# Side-chain swaps in an antibody Fv against a Chloroflexota nucleotidyltransferase domain-containing protein

Target sequence: MKNCSLSAAMDEQAIVQNIRREERKRQQLLEKRIEAAWREVEILKTRFLEIDPALRKILLFGSLGKKQVRSTNFDIDLAVKCSPDKYLQLVGVALDSDFKVDVVDLTTVNQNFRQFILQDSAVIYEQR

Starting Fv, numbered sequentially along each chain: VH: QVQLVESGGGVVQPGRSLRLSCAASGFTVGDHKMHWVRQAPGKGLEWVAVIFAGDSDTSYIESVKGRFTISRDNSKNTLYLQMNSLRVEDTAVYYCALNGSSSNPQLGNWGQGTLVTVSS VL: DVVMTQSPLSLAVTLGQPASISCRSTQSPLEIAGINNLNWFQQRPGQSPRRLIYKSSNRASGVPDRFSGSESGTDFTLKISRVEAEDVGLYYCMQKGKYQLTFGQGTKVEIK

All structures and binding effects described here were computed, and none was measured.

## Heavy-chain Thr28Ile and Ser103Tyr

Modeling suggested that, with heavy-chain Thr28Ile and Ser103Tyr, the binder retained its affinity. In CDR-H3, Ser103 had hydrogen-bonded to target Glu40 and touched Ile43. Tyrosine gave up that bond and lay against target Ile43 and Arg47, possibly an even trade. In CDR-H1, Thr28 had only grazed target Arg33, and isoleucine found no lasting partner. The starting Fv remained the parent sequence, the best design so far and the basis for the next candidate.

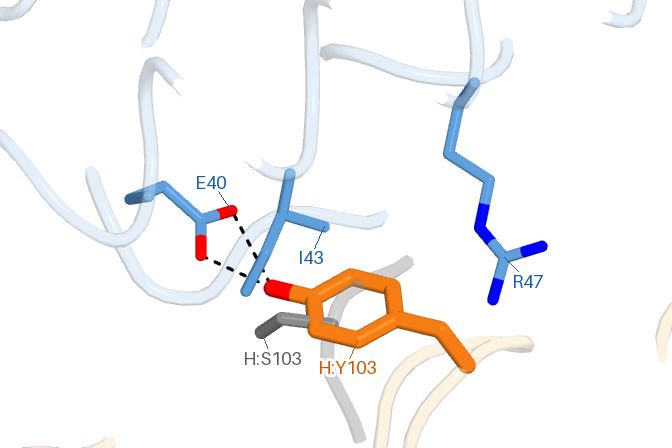
Heavy-chain Ser103Tyr near target Glu40, Ile43 and Arg47, with the old binder laid onto the new pose, the old side chain gray, the new one orange and target residues blue. The close-ups each come from a single predicted structure, whose polar contacts are dashed; the text counts only contacts that most of the models share.

## Heavy-chain His32Arg

After heavy-chain His32Arg, the binder was predicted to hold the target more tightly than the parent sequence did. This CDR-H1 histidine had hydrogen-bonded to target Asp98. Arginine stayed against the aspartate and formed a salt bridge, probably helped by being reliably charged where histidine is mostly neutral. Heavy-chain Asn99 also gained hydrogen bonds to target Asp98 and the Asp96 backbone. This candidate became the parent sequence.

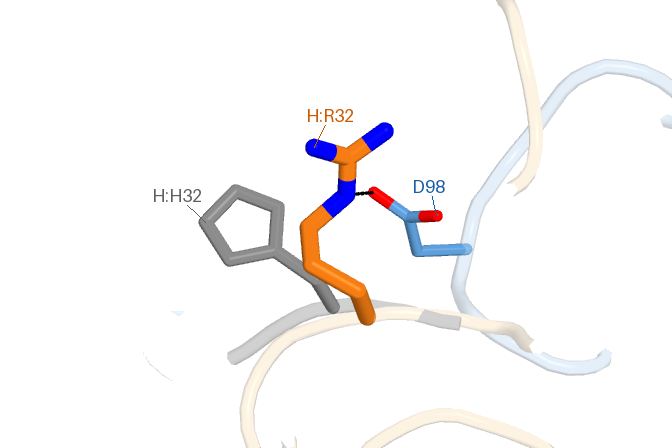
Heavy-chain His32Arg beside target Asp98.

## Heavy-chain Phe52Leu

When heavy-chain Phe52Leu was applied, predicted binding went down. The CDR-H2 phenylalanine had rested against both Phe99 and Lys100 in a target loop, whereas leucine reached only Lys100. Hydrophobicity alone apparently could not replace the broad, flat ring, and Phe52 was kept.

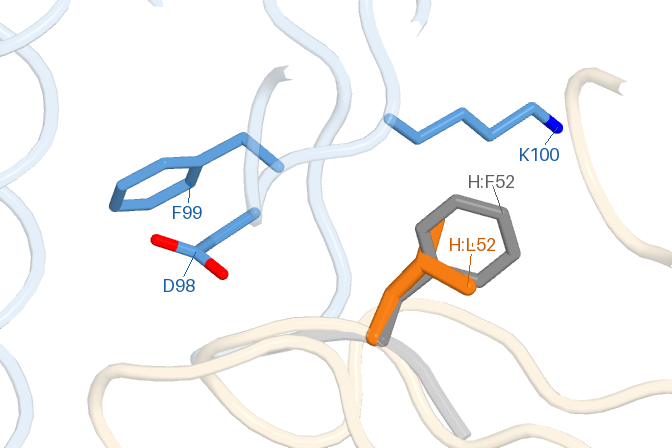
Heavy-chain Phe52Leu with target Asp98, Phe99 and Lys100.

## Heavy-chain Asp31Tyr

Relative to the parent sequence, heavy-chain Asp31Tyr made the Fv a far poorer binder in the model. Asp31, in CDR-H1, had formed a salt bridge with Arg33 on a target helix. Neutral tyrosine merely brushed target Lys32, Arg33 and Asp98, and the pose shifted. The charge pair probably helped hold the binder in position, and the swap was dropped.

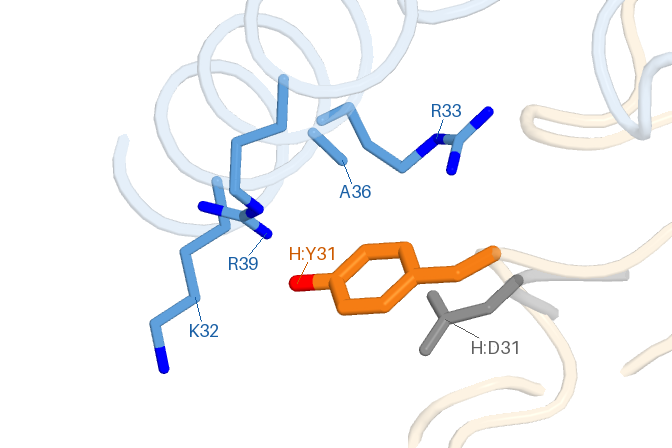
Heavy-chain Asp31Tyr near target Lys32, Arg33, Ala36 and Arg39.

## Heavy-chain Lys33Asn and light-chain Gly34Leu

The candidate with heavy-chain Lys33Asn and light-chain Gly34Leu was expected to lose much of its affinity. Lys33, in CDR-H1, had hydrogen-bonded to the target backbone at Leu95 and Ser97, while its own backbone bonded to Asp98. Gly34, in CDR-L1, had lightly touched target Leu95. No reliable pose emerged, so the new contacts were unknown. Asparagine may have been too short or leucine too bulky, and neither was kept.

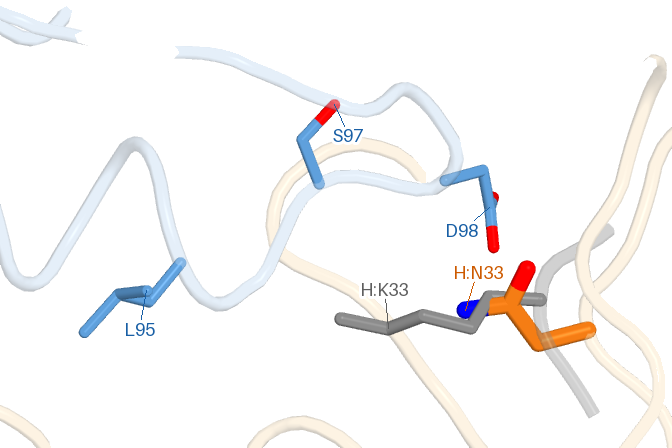
Heavy-chain Lys33Asn with target Leu95, Ser97 and Asp98.

## Heavy-chain Phe52Tyr

The heavy-chain Phe52Tyr candidate lost predicted affinity. Tyrosine met target Phe99 and Lys100 just as phenylalanine had, although a salt bridge between light-chain Lys55 and target Asp96 disappeared. The local contacts did not explain the loss, but the site evidently discriminated between rings differing by one hydroxyl. The parent sequence stood.

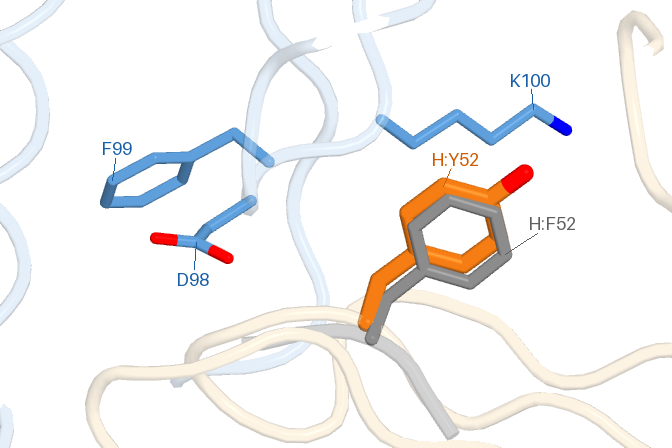
Heavy-chain Phe52Tyr against target Asp98, Phe99 and Lys100.

## Heavy-chain Phe52Asp and light-chain Gly34Trp

Modeling suggested that, upon heavy-chain Phe52Asp and light-chain Gly34Trp, affinity fell steeply. Aspartate gave up the ring's packing and only skimmed target Asp98 and Lys100, while tryptophan made no steady contact. The backbone hydrogen bond between heavy-chain Ala53 and target Asp98 also vanished. A small acid seemed ill suited to covering target Phe99, although the tryptophan may have shared the blame. Both swaps were discarded.

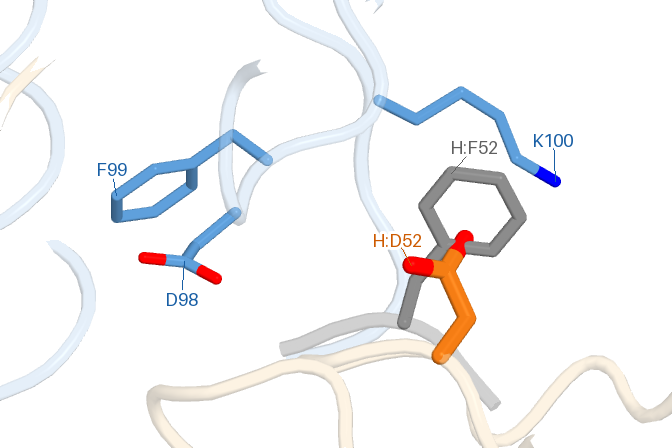
Heavy-chain Phe52Asp near target Asp98, Phe99 and Lys100.

## Heavy-chain Asn99Asp and light-chain Asn37His

After heavy-chain Asn99Asp and light-chain Asn37His, the modeled binder held on more loosely than the parent sequence. In CDR-H3, aspartate lost the asparagine's hydrogen bonds to target Asp98 and the Asp96 backbone, as might be expected of an acid that cannot donate them. In CDR-L1, histidine exchanged a hydrogen bond to the target Gly92 backbone for packing against Gly92 and Leu95. Either change could have been costly, and both asparagines stayed.

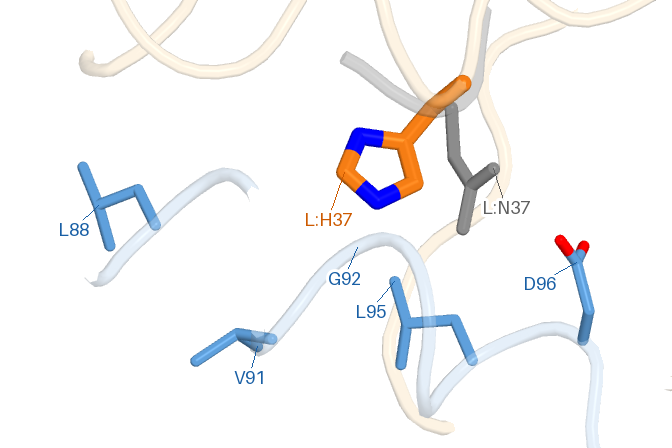
Light-chain Asn37His near target Gly92, Leu95 and Asp96.

## Heavy-chain Arg32Leu

With heavy-chain Arg32Leu applied, computed binding dropped. Leucine still touched target Asp98 but could not form the salt bridge. Together with the histidine result, this suggested that positive charge mattered here more than contact alone. Arg32 was retained.

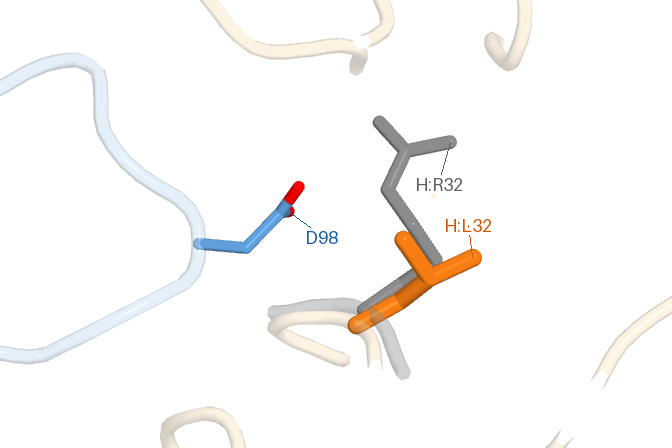
Heavy-chain Arg32Leu beside target Asp98.

## Heavy-chain Ala53Val and light-chain Lys98Leu

Compared with the parent sequence, heavy-chain Ala53Val with light-chain Lys98Leu gave a poorer predicted binder. In CDR-H2, valine preserved alanine's contacts with target Asp98 and Phe99, including the backbone hydrogen bond, and added one with Arg33. In CDR-L3, lysine had bridged to target Asp102 while sitting near the like-charged Lys100. Leucine removed both the attraction and the repulsion and settled against target Leu95. The contacts did not single out a cause, and the pair was set aside.

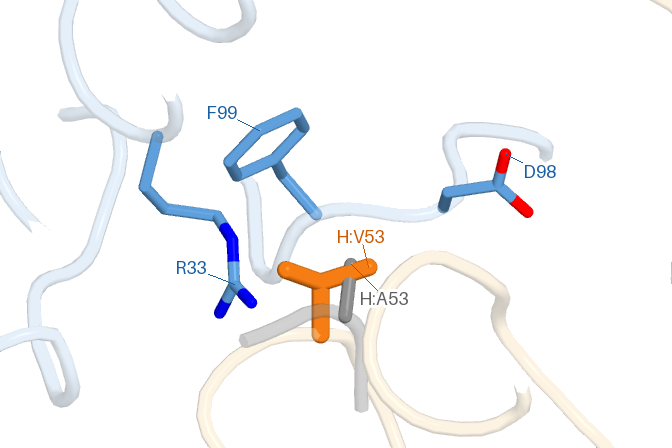
Heavy-chain Ala53Val with target Arg33, Asp98 and Phe99.

## Heavy-chain Gly54Ala and light-chain Gly97Ser

The candidate carrying heavy-chain Gly54Ala and light-chain Gly97Ser was predicted to lose affinity. The backbone of Gly54, in CDR-H2, had hydrogen-bonded to target Thr72. Alanine touched target Thr72 and Phe74 but lacked that bond, perhaps because the loop needed glycine's conformational freedom. In CDR-L3, serine lost glycine's faint contact with target Leu95. The two effects could not be separated, and both glycines remained.

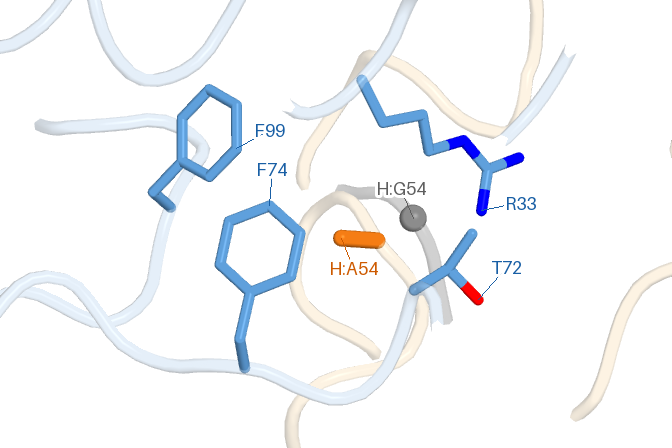
Heavy-chain Gly54Ala near target Arg33, Thr72, Phe74 and Phe99.

## Heavy-chain Ser102Val and light-chain Lys98Leu

The candidate with heavy-chain Ser102Val and light-chain Lys98Leu gained affinity in the model. Ser102, in CDR-H3, had made only glancing contact with target Arg47 and Asp96. Valine nestled against target Ile43, Leu44, Asp96 and Ser97, a partly hydrophobic patch suited to its branched side chain. The light-chain leucine again replaced mixed charge interactions with packing, now on target Leu95 and Lys100. Heavy-chain Asn99 lost its hydrogen bonds to the target.

Because Lys98Leu had also appeared in a losing candidate, the valine was a tempting explanation, but neither swap was tested alone. Both were carried into the new parent sequence.

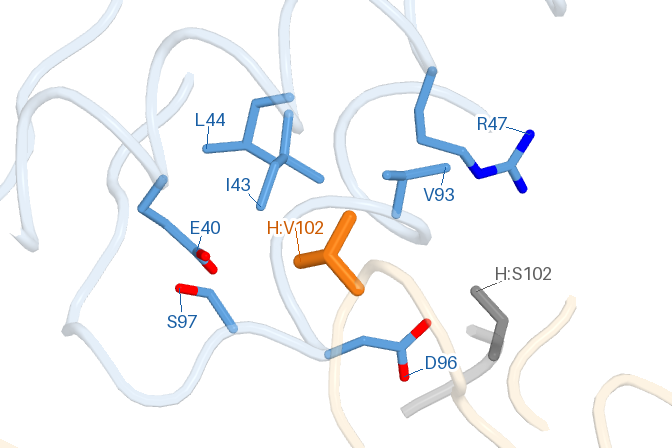
Heavy-chain Ser102Val among target Ile43, Leu44, Arg47, Asp96 and Ser97, with the old binder laid onto the new pose.

## Heavy-chain Asn99Tyr

Modeling suggested that, upon heavy-chain Asn99Tyr, the binder lost affinity. Neither residue held a steady target contact in this background, so any effect was probably indirect. Light-chain Leu98 lost contact with target Lys100, and light-chain Lys55 came near the like-charged target Arg47. Asn99 was kept.

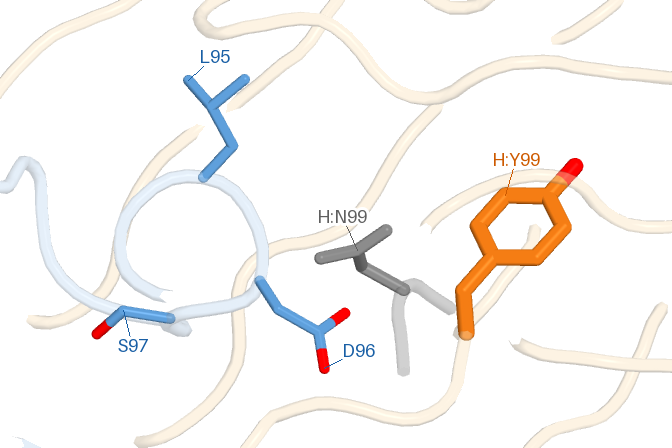
Heavy-chain Asn99Tyr near target Leu95, Asp96 and Ser97.

## Heavy-chain Ser103Tyr and light-chain Lys96Arg

After heavy-chain Ser103Tyr and light-chain Lys96Arg, the binder was expected to hold on about as tightly as the parent sequence. Where serine had grazed target Ile43, tyrosine lay along Ile43, Arg47 and Glu50 and hydrogen-bonded to Glu50. In CDR-L3, arginine preserved lysine's salt bridge to target Asp96, touched Leu95 and bonded to the Gly92 backbone. Losses elsewhere may have offset these gains: heavy-chain Val102 left target Ile43 and Leu44, and heavy-chain Gly54 released target Thr72. Neither swap was adopted.

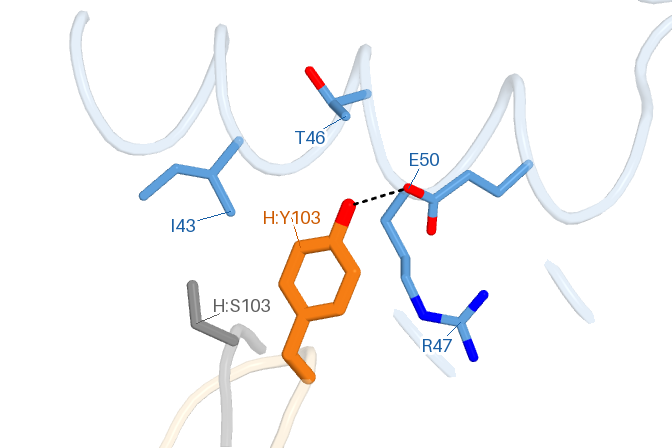
Heavy-chain Ser103Tyr along target Ile43, Thr46, Arg47 and Glu50.

## Heavy-chain Phe52Val

When heavy-chain Phe52Val was applied, predicted binding fell sharply. Valine still touched target Phe99 and Lys100, but nearby heavy-chain Gly54 lost its hydrogen bond to target Thr72. Since leucine and tyrosine had also fallen short, the exact size and shape of phenylalanine seemed to matter more than which residues it reached. Phe52 stayed.

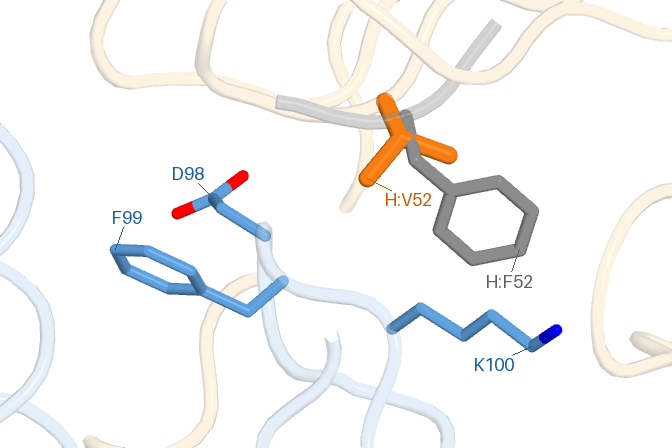
Heavy-chain Phe52Val with target Asp98, Phe99 and Lys100.

## Heavy-chain Pro105Arg

Relative to the parent sequence, heavy-chain Pro105Arg produced a much poorer binder in the model. Proline had scarcely touched target Asp96, and arginine found no stable partner, so the contacts did not account for so large a loss. Proline may have held CDR-H3 in shape, and it was retained.

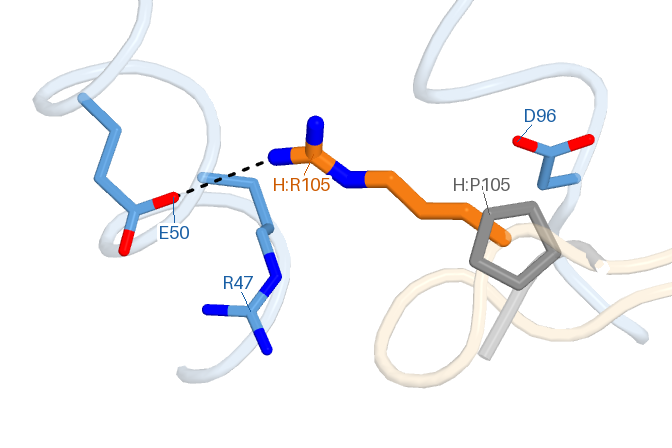
Heavy-chain Pro105Arg near target Arg47, Glu50 and Asp96.

## Light-chain Leu98Tyr

The light-chain Leu98Tyr candidate was predicted to keep the affinity of the parent sequence. Tyrosine maintained the packing against target Leu95 and Lys100 and added a hydrogen bond to Asp102. That bond brought no clear benefit, perhaps because it only replaced bonds to water. Leucine stayed.

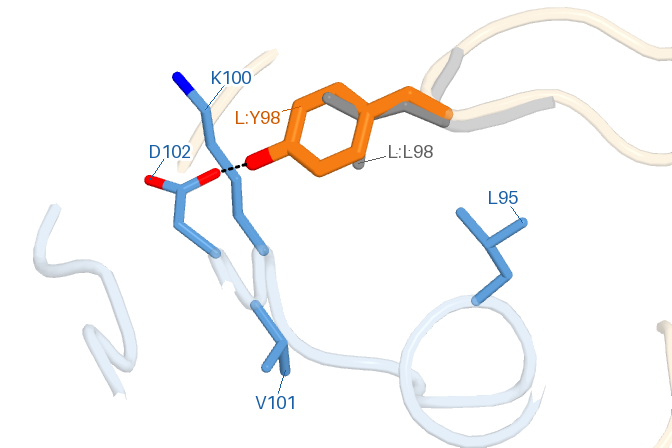
Light-chain Leu98Tyr with target Leu95, Lys100, Val101 and Asp102.

## The final design

The best design carried heavy-chain His32Arg and Ser102Val and light-chain Lys98Leu. It had a confidently modeled interface and was predicted to bind far better than the starting Fv.

Final sequence: VH: QVQLVESGGGVVQPGRSLRLSCAASGFTVGDRKMHWVRQAPGKGLEWVAVIFAGDSDTSYIESVKGRFTISRDNSKNTLYLQMNSLRVEDTAVYYCALNGSVSNPQLGNWGQGTLVTVSS VL: DVVMTQSPLSLAVTLGQPASISCRSTQSPLEIAGINNLNWFQQRPGQSPRRLIYKSSNRASGVPDRFSGSESGTDFTLKISRVEAEDVGLYYCMQKGLYQLTFGQGTKVEIK

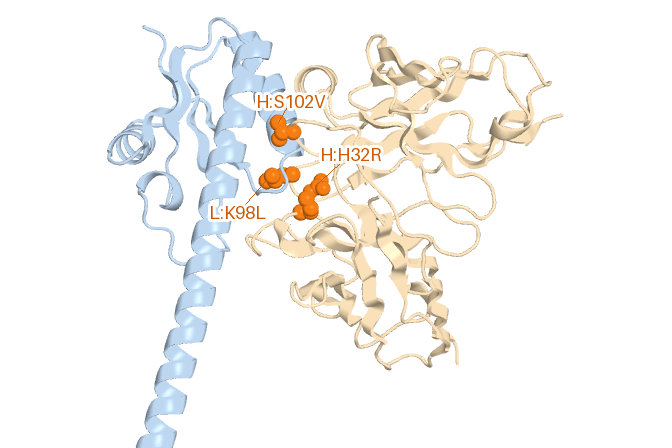
The final complex, with the target pale blue, the binder pale orange and the side chains that differ from the start as orange spheres.

## What the target wanted from a binder

The predictions favored complementary charges around the target segment from Asp96 to Lys100. Heavy-chain Arg32 paired with target Asp98, and heavy-chain Asp31 with target Arg33; neutral replacements weakened predicted binding at both. Heavy-chain Asp57 paired with target Lys100, and light-chain Lys55 and Lys96 with target Asp96, although their individual worth was not tested. The backbones of heavy-chain Lys33 and Ala53 held target Asp98, and that of Gly54 held target Thr72.

For packing, the models favored phenylalanine specifically at heavy-chain 52, over target Phe99 and Lys100. They also favored a small hydrophobic residue at heavy-chain 102, against target Ile43 and Leu44, combined with leucine or tyrosine at light-chain 98, against target Leu95 and Lys100.

The predictions argued against replacing heavy-chain Phe52, Asn99 or Pro105, even though the last two hardly met the target in the final complex. Evidence from paired swaps also advised caution in shortening heavy-chain Lys33, enlarging heavy-chain Ala53 or filling in the loop glycines. Tyrosines at heavy-chain 103 and light-chain 98 were tolerated, but their extra contacts brought no predicted gain.